# Antibody substitutions at an acidic loop of a CopG family regulator

The target, a CopG family transcriptional regulator from Alphaproteobacteria, presents a glycine-rich loop with an exposed leucine amid acidic side chains. A binder must cover that leucine and satisfy bare backbone while accommodating the surrounding charge. All structures and outcomes here are computed predictions, untested by experiment.

Target: MAKKPTTRTETVFYDVVYEDGSQRSNRRVAAALLEGLDGGEDAVKADIARQDREISEKSGMPPLAIKALKRSGKK

Starting antibody Fv: VH: QVQLVQSGAEVKKPGASVKVSCKASGYTFLDYNFHWVRQAPGQRPEWMGWIDVDVDLAKYSQKFQDRVNLTRDTSASTVFMELINLRFEDTAIYYCIRAGKPLPWGQGTLVTVSS VL: EIVLTQSPLSLPVTLGQPASISCRSSQDLRNPIGINLLNWFQQRPGQSPRRLIYKASNRESGVPDRFSGSGSGTDFTLRISRVEAEDIGVYYCMQDLQMPHTFGQGTRLEIK

Predicted complex (target, then binder):
């Protein structure tokens, strides 16, 4: 069994497929997001969408809807 | 619809072990993780641990860390909680919970520890 | 570990009247982006708990709108605007900000 973890800065990576078929790999999500009661695909999708909205605001380009997610570490 | 069906009630002696199964259906098993919670008679629920079924990683409450083991069988869409070296105070209903919304709970498994 | 303290522990109410349950946390429950990771559960007699409220104020799907959650940081409230007979049971607050996740002591709601 692992001792008490130092988890506050850990990240997990996801690969994303968007509605238009485009893809981005290695999107970063805090590990703590997966450890709560809402942790799962819906929570990851929402967090990545939040990150995409930030990018969209800076670039002026509209954000794309997420079609699918997969954990990057399972290539 | 999401369902979590747990194994049946068990009666154990002190010092024995118990392994409770939780079979999930109605969704893609690897997309959501699990928590385990127990509730002794008349007490508040007590969180025991969490498992990421995609990468087979578990984390535990320090109280249970040396006696609990969480595993999964992805081909059977099932998670397991094993508690060893049972004591009388381990008598409780044990629940699996799939993370996410609307937060489905298994029906609970009563484990009774008596001599 | 984060301690959650509920009050009252026993809450007798008259049908049709409002009820409020308080939960105080030993630590701020906001995550780094400001979301309060506080949940409310209802446990009817003989049943497993069910979640009513997540992230302090969001109602779970299928939960009647007479249930609402409020509060931030360390002080949280579950409110039932008009108590019905089916609301009898024990109510728990619960935090999922950090492990171990912890529950309050519970509040037993009873009809007078």
């Amino acid at each position: 069994m692992a001792k008490k973890p130092t988890t506050r800065t850990e990240t997990v990576f996801y690969d994303v497929v968007y509605e238009d078929g485009s893809q981005r790999s290695n999107r970063r999500v805090a590990a703590a997001l997966l450890e709560g009661l809402d942790g799962g695909e819906d929570a990851v999708k929402a967090d990545i969408a939040r990150q995409d909205r930030e990018i969209s605001e800076k670039s002026g380009m509209p954000p794309l809807a997420i079609k699918a997610l997969k954990r990057s570490g399972k290539k | 619809q999401v369902q979590l069906v747990q194994s049946g009630a068990e009666v154990k002696k002190p010092g024995a072990s118990v392994k409770v199964s939780c079979k999930a259906s109605g969704y893609t098993f690897l997309d959501y993780n699990f928590h385990w919670v127990r509730q002794a008679p008349g007490q508040r629920p007590e969180w025991m641990g969490w498992i990421d079924v995609d990468v087979d990683l578990a984390k535990y409450s320090q109280k249970f860390q040396d006696r609990v083991n969480l595993t999964r069988d992805t081909s059977a869409s099932t998670v397991f909680m094993e508690l060893i070296n049972l004591r009388f105070e381990d008598t409780a209903i044990y629940y699996c919970i799939r993370a996410g919304k609307p937060l489905p709970w298994g029906q609970g498994t009563l484990v009774t520890v008596s001599s | 570990e984060i301690v959650l303290t509920q009050s009252p522990l026993s809450l007798p109410v008259t049908l049709g009247q409002p009820a409020s349950i308080s939960c105080r946390s030993s630590q701020d429950l906001r995550n780094p982006i400001g979301i309060n990771l506080l949940n409310w559960f209802q446990q009817r007699p003989g049943q497993s708990p069910r979640r009513l409220i997540y992230k302090a104020s969001n109602r779970e799907s299928g939960v009647p709108d007479r249930f609402s959650g409020s509060g931030s940081g360390t002080d949280f409230t579950l409110r039932i605007s008009r108590v019905e007979a089916e609301d009898i049971g024990v109510y728990y607050c619960m935090q999922d900000l950090q492990m171990p996740h912890t529950f309050g002591q519970g509040t037993r709601l009873e009809i007078k």

H: and L: mark the heavy and light chains, and unprefixed residues belong to the target. Numbering is sequential along each chain. The starting design is the first lead.

## Variant 1

Predicted affinity following H:Y32→K, H:D54→E and H:A99→S turns out essentially unchanged. H:K32 forms a salt bridge with E41, replacing the tyrosine's contact with G40 and hydrogen bond to D42. H:E54 gives up the salt bridge to K74, H:S99 only grazes the loop, and L:R51 releases D38. The new charge pair may offset these losses. The starting design remains the lead.

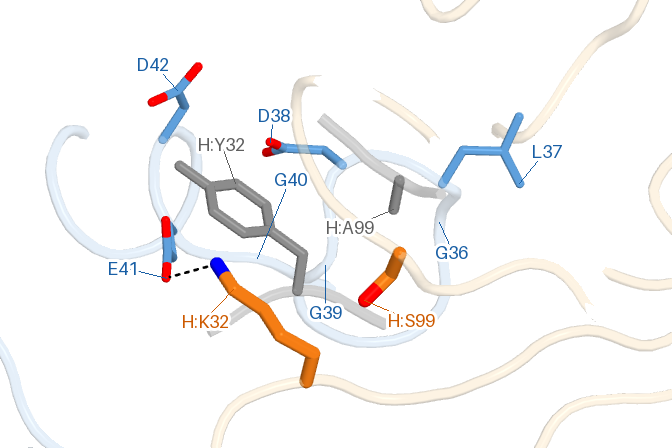
H:A99→S and H:Y32→K beside target residues G36 to D42, with old side chains gray, new ones orange and the target blue. The close-ups each come from a single predicted structure, whose polar contacts are dashed; the text follows the consensus of the predictions, so the two can differ.

## Variant 2

For H:H35→F, H:K59→R and H:A99→V, the computed result is a large loss of binding relative to the current lead. Phenylalanine still lies against the loop but cannot make the histidine's hydrogen bond to the G36 backbone. H:R59 keeps E35 but loses E10, and H:V99 keeps L37 but loses G39. The binder repositions, suggesting that these bulkier groups together fit poorly.

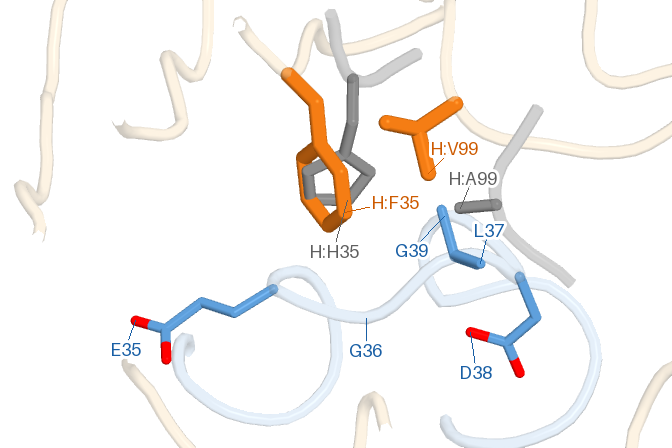
H:H35→F and H:A99→V with target residues E35 to G39.

## Variant 3

Introducing H:D31→R and L:K55→T is expected to raise affinity. In CDR-H1, aspartate placed a negative charge beside E41, whereas arginine forms a salt bridge and preserves the backbone hydrogen bond. L:T55 drops a marginal contact with D38, which H:K101 now meets. Charge reversal is a plausible cause, though it is not tested alone. Both substitutions enter the lead.

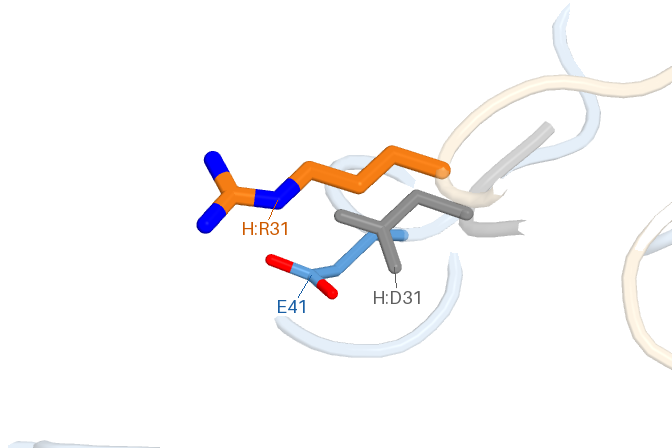
H:D31→R beside target E41.

## Variant 4

With H:R31→D and L:M99→L, predicted binding falls below the current lead. The E41 salt bridge reverts to a like-charge encounter, while leucine in CDR-L3 rests against E35 as methionine did. Renewed repulsion is the likelier explanation.

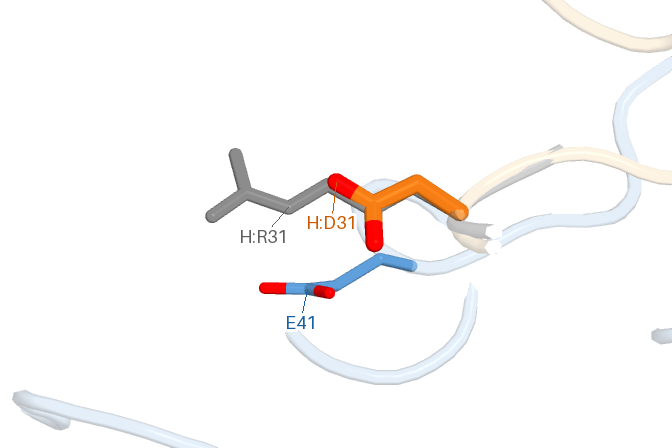
H:R31→D beside target E41.

## Variant 5

Modelled affinity following H:R31→K and H:G100→L is lower. Lysine retains the positive charge yet scarcely reaches E41. H:L100 in CDR-H3 keeps the backbone hydrogen bond to L37 and adds contact with D38 and G39, but the binder moves, and H:A99 loses L37 and G39. A side chain in place of glycine may crowd the loop.

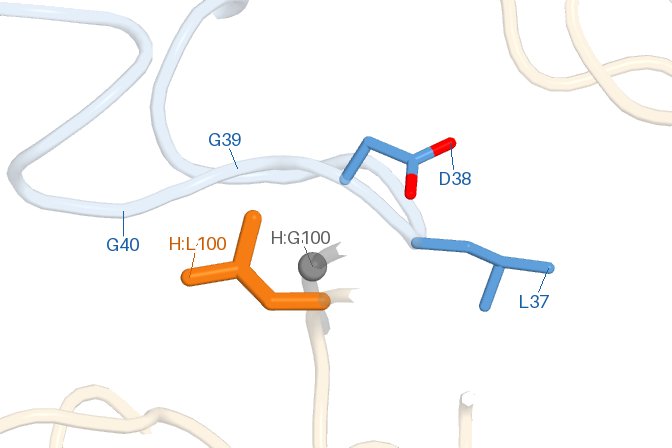
H:G100→L with target residues L37 to G40.

## Variant 6

The variant carrying H:W50→R and L:I33→E shows a predicted loss against the current lead. Tryptophan in CDR-H2 covered L34 and E35 and hydrogen-bonded to the L34 backbone; arginine only brushes them. L:E33 loses the isoleucine's contact with target R50. Neither new charge finds a salt bridge, so useful packing appears to be surrendered for little return.

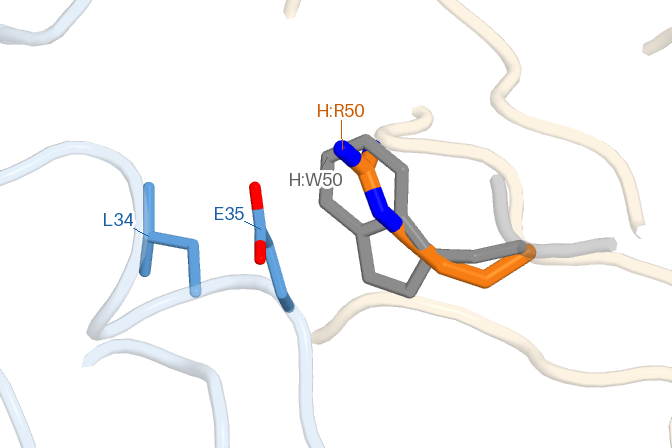
H:W50→R with target L34 and E35.

## Variant 7

Together, H:R31→Y, H:W50→Y and L:L97→N are expected to lower affinity. The binder settles differently, with H:Y31 against R71 instead of E41. H:Y50 hydrogen-bonds to E35 but loses L34, and L:97 makes no lasting contact with either side chain. H:Y32 also loses D42, so weaker anchoring at both ends of the loop may be responsible.

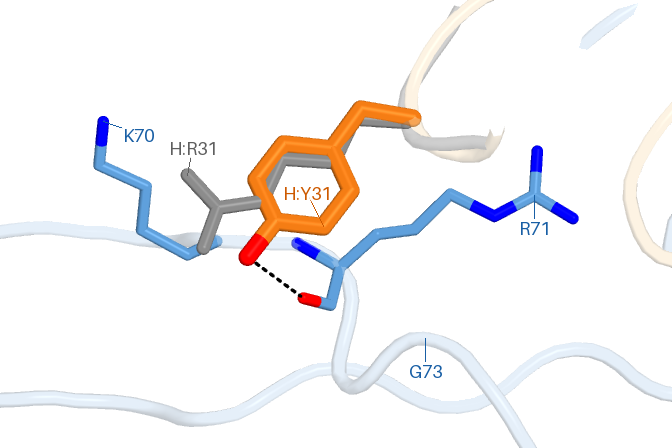
H:R31→Y near target K70, R71 and G73, with the old binder overlaid on the new pose.

## Variant 8

With H:R31→D and H:D54→E, computed binding is down on the current lead. H:D31 disengages from E41. H:E54 retains the K74 salt bridge but loses a backbone hydrogen bond to that residue. The result again fits an acid being unwelcome at H:31, although H:54 may contribute.

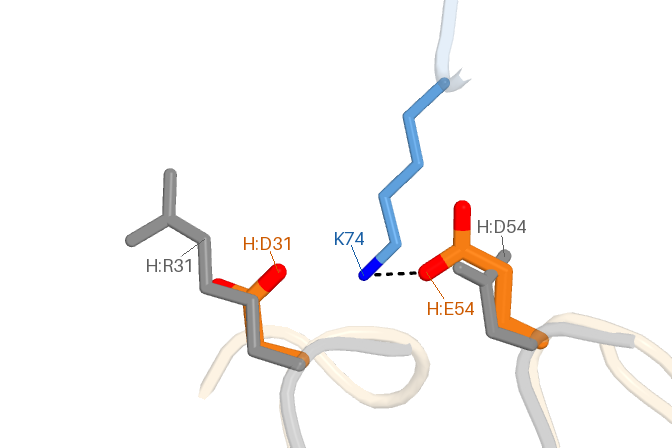
H:D54→E and H:R31→D with target K74, the old binder overlaid on the new pose.

## Variant 9

Predicted affinity following H:A99→S and L:L37→K turns out higher. Serine trades alanine's contact with target L37 for a hydrogen bond to the G39 backbone. In CDR-L1, lysine replaces an unengaged leucine and forms a salt bridge with D38. Both suit an acidic loop with exposed backbone, and their contributions cannot be separated. This variant becomes the lead.

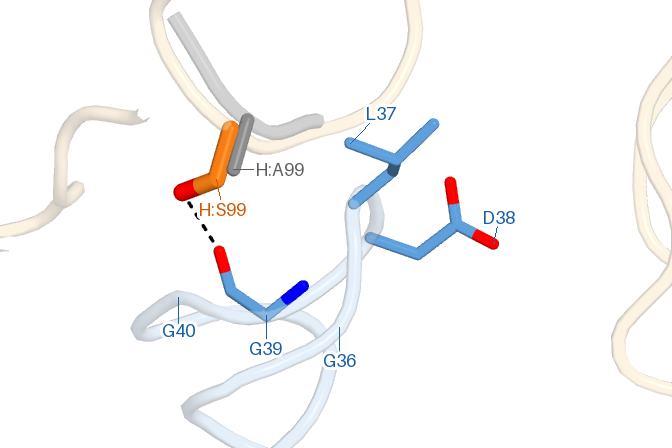
H:A99→S with target residues G36 to G40.

## Variant 10

For H:R31→H and H:F34→M, the modelled result is a large loss of binding. The binder reorients, leaving H:H31 away from E41 and faintly touching K75. H:Y32 loses G40 and D42, and H:H35 loses its bond to G36. Neither residue at H:34 engages the target, so any effect there is presumably indirect, perhaps through the shape of CDR-H1.

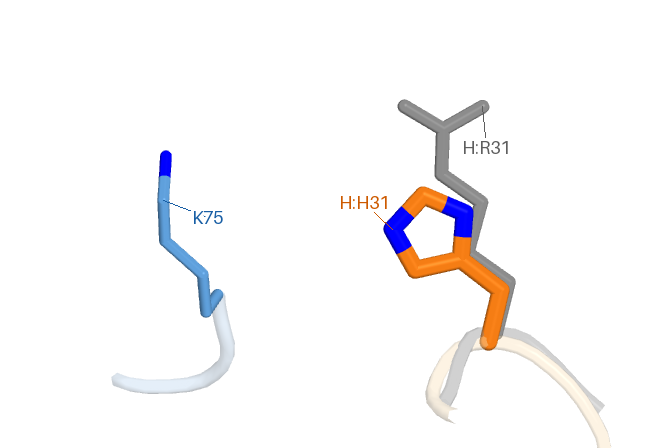
H:R31→H near target K75, with the old binder overlaid on the new pose.

## Variant 11

The pair H:R31→L and H:Y32→D is expected to weaken binding. Leucine touches E41 without the salt bridge or backbone hydrogen bond. H:D32 abandons G40 and D42, and H:S99 loses its bond to G39. An added carboxylate probably suits this acidic stretch poorly.

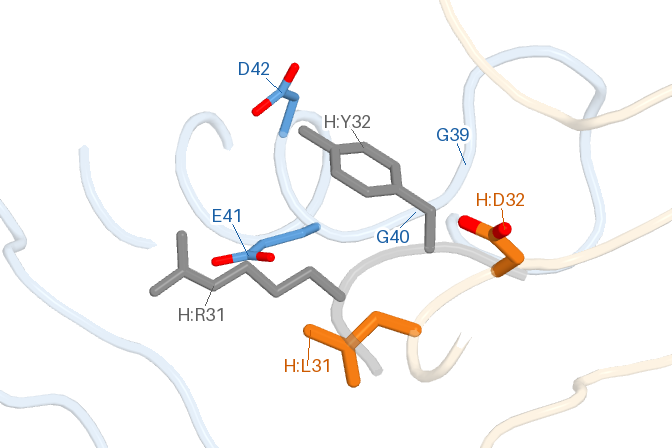
H:R31→L and H:Y32→D with target residues G39 to D42.

## Variant 12

With H:R31→Q and L:N39→H, predicted binding drops. Glutamine leaves E41 for the R71 backbone as the binder changes position, and L:H39 loses a faint contact with target L37. New salt bridges to R71 and K4 apparently fail to compensate for the loss of E41 and of the H:Y32 contacts with G40 and D42.

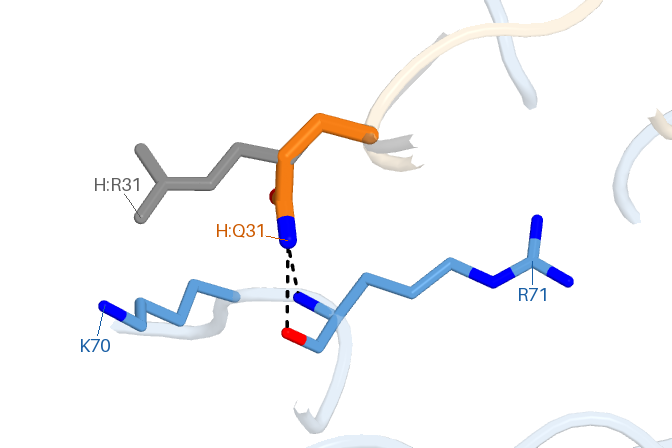
H:R31→Q near target K70 and R71, with the old binder overlaid on the new pose.

## Variant 13

Computed affinity following H:H35→Q and H:S99→K is much lower. Glutamine loses the G36 hydrogen bond and hardly meets L37. H:K99 takes over those contacts but relinquishes G39, and in the altered pose H:R31 separates from E41. The lysine may be too long for this close-fitting position.

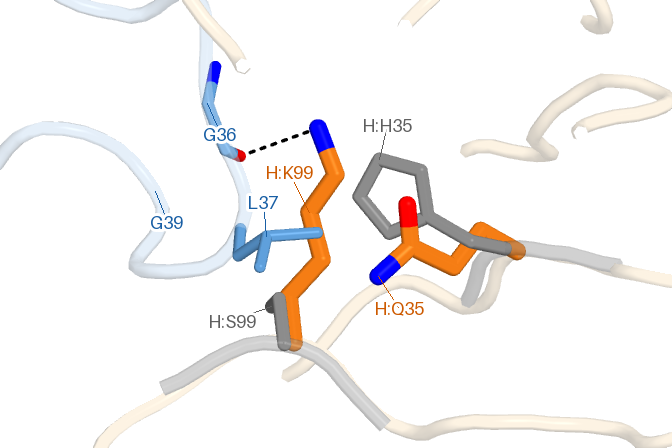
H:S99→K and H:H35→Q with target G36, L37 and G39, the old binder overlaid on the new pose.

## Variant 14

For H:R31→H, H:L57→R and L:I33→L, the prediction is a gain in binding over the current lead. Histidine loses the E41 salt bridge but keeps the packing and backbone hydrogen bond. H:R57 in CDR-H2 pairs with E10, where leucine made no lasting contact, and L:L33 stays against R50. The new salt bridge plausibly helps, and the contrast with variant 10 shows that H:H31 can be accommodated, depending on accompanying changes. All three are carried forward.

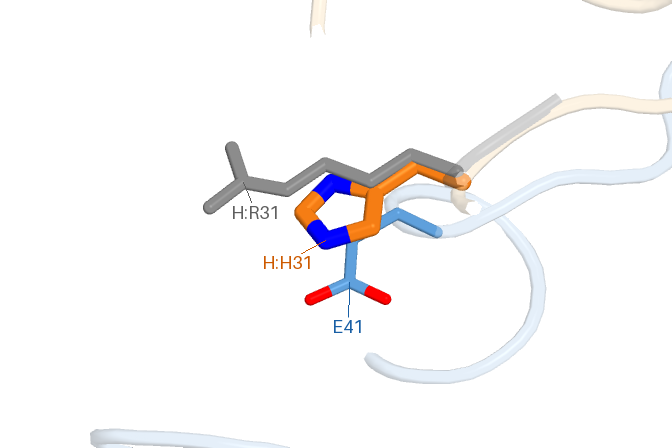
H:R31→H beside target E41.

## Variant 15

Introducing H:V55→I and L:M99→L is expected to leave affinity about the same. H:I55 rests against R71 and L:L99 against E35, as their predecessors did. These conservative hydrophobic exchanges seem tolerated, and the lead is unchanged.

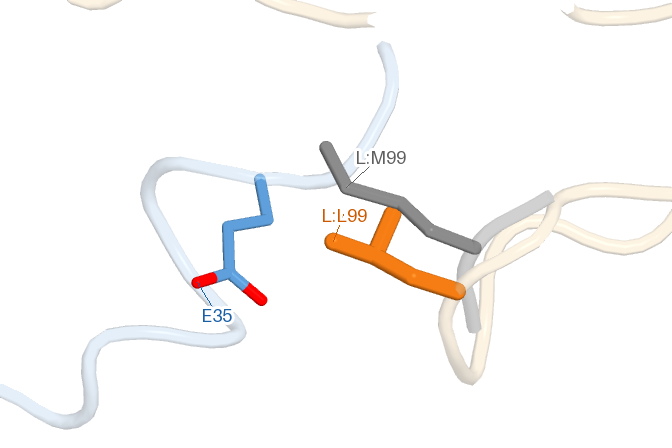
L:M99→L beside target E35.

## Variant 16

With H:H31→D and H:S99→A, modelled binding is sharply down. Aspartate keeps the backbone hydrogen bond but again puts like charge beside E41. Alanine touches L37 and G39, lacking the hydroxyl to bond with the latter. Repulsion and the missing hydrogen bond may compound each other.

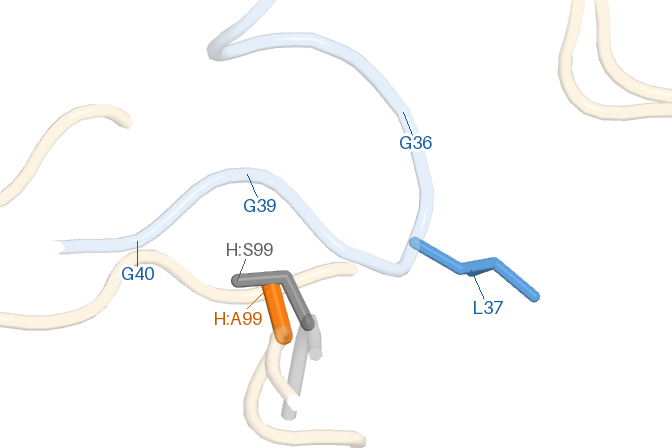
H:S99→A with target G36, L37, G39 and G40.

## Variant 17

Predicted affinity following H:D54→E and H:S99→F turns out far lower. H:E54 exchanges the K74 salt bridge for contact with R71. Phenylalanine lies against D38 and G39 without serine's hydrogen bond, while H:H31 loses E41 and H:Y32 loses G40. The ring probably pushes the loop away from CDR-H1.

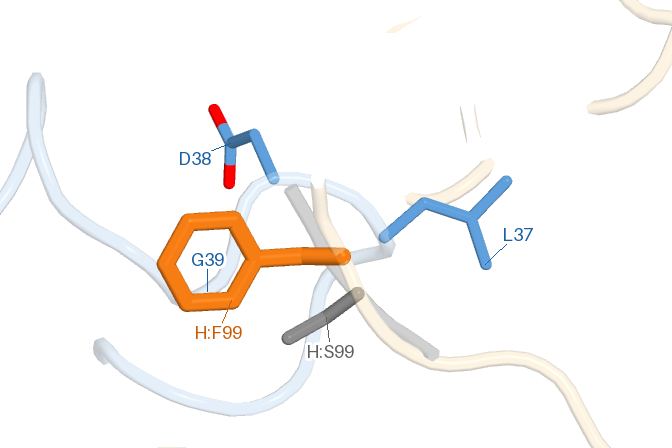
H:S99→F with target L37, D38 and G39, the old binder overlaid on the new pose.

## What the predictions favor

The best design is variant 14, predicted to bind far better than the start, with a confidently modelled interface. It carries H:D31→H, H:L57→R, H:A99→S, L:I33→L, L:L37→K and L:K55→T.

Final Fv: VH: QVQLVQSGAEVKKPGASVKVSCKASGYTFLHYNFHWVRQAPGQRPEWMGWIDVDVDRAKYSQKFQDRVNLTRDTSASTVFMELINLRFEDTAIYYCIRSGKPLPWGQGTLVTVSS VL: EIVLTQSPLSLPVTLGQPASISCRSSQDLRNPLGINKLNWFQQRPGQSPRRLIYTASNRESGVPDRFSGSGSGTDFTLRISRVEAEDIGVYYCMQDLQMPHTFGQGTRLEIK

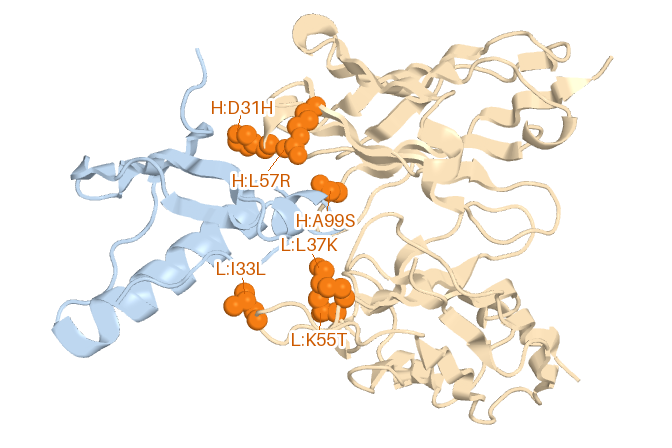
The final complex, with the target pale blue, the binder pale orange and side chains that differ from the start as orange spheres.

Because every variant combines substitutions, preferences at single positions are inferences. The predictions favor enclosing target L37 with H:H35, H:L103, L:F41 and L:M94, and covering L34 and E35 with H:W50. Exposed loop backbone is met by hydrogen bonds from H:W50, H:H35, H:G100 and H:S99, while H:Y32 holds D42.

Around this core, the favored charges are complementary: H:R57 and H:K59 for E10, H:K59 for E35, L:K37 and L:R51 for D38, and aspartates at H:52 and H:54 for R71 and K74. At H:31, arginine or histidine serves when the backbone hydrogen bond to E41 survives.

The modelled results argue against acids at H:31 or H:32, bulky side chains at H:99 or H:100, and replacement of H:H35 or H:W50. Added charge appears useful where it reaches a partner while leaving the loop's close fit undisturbed.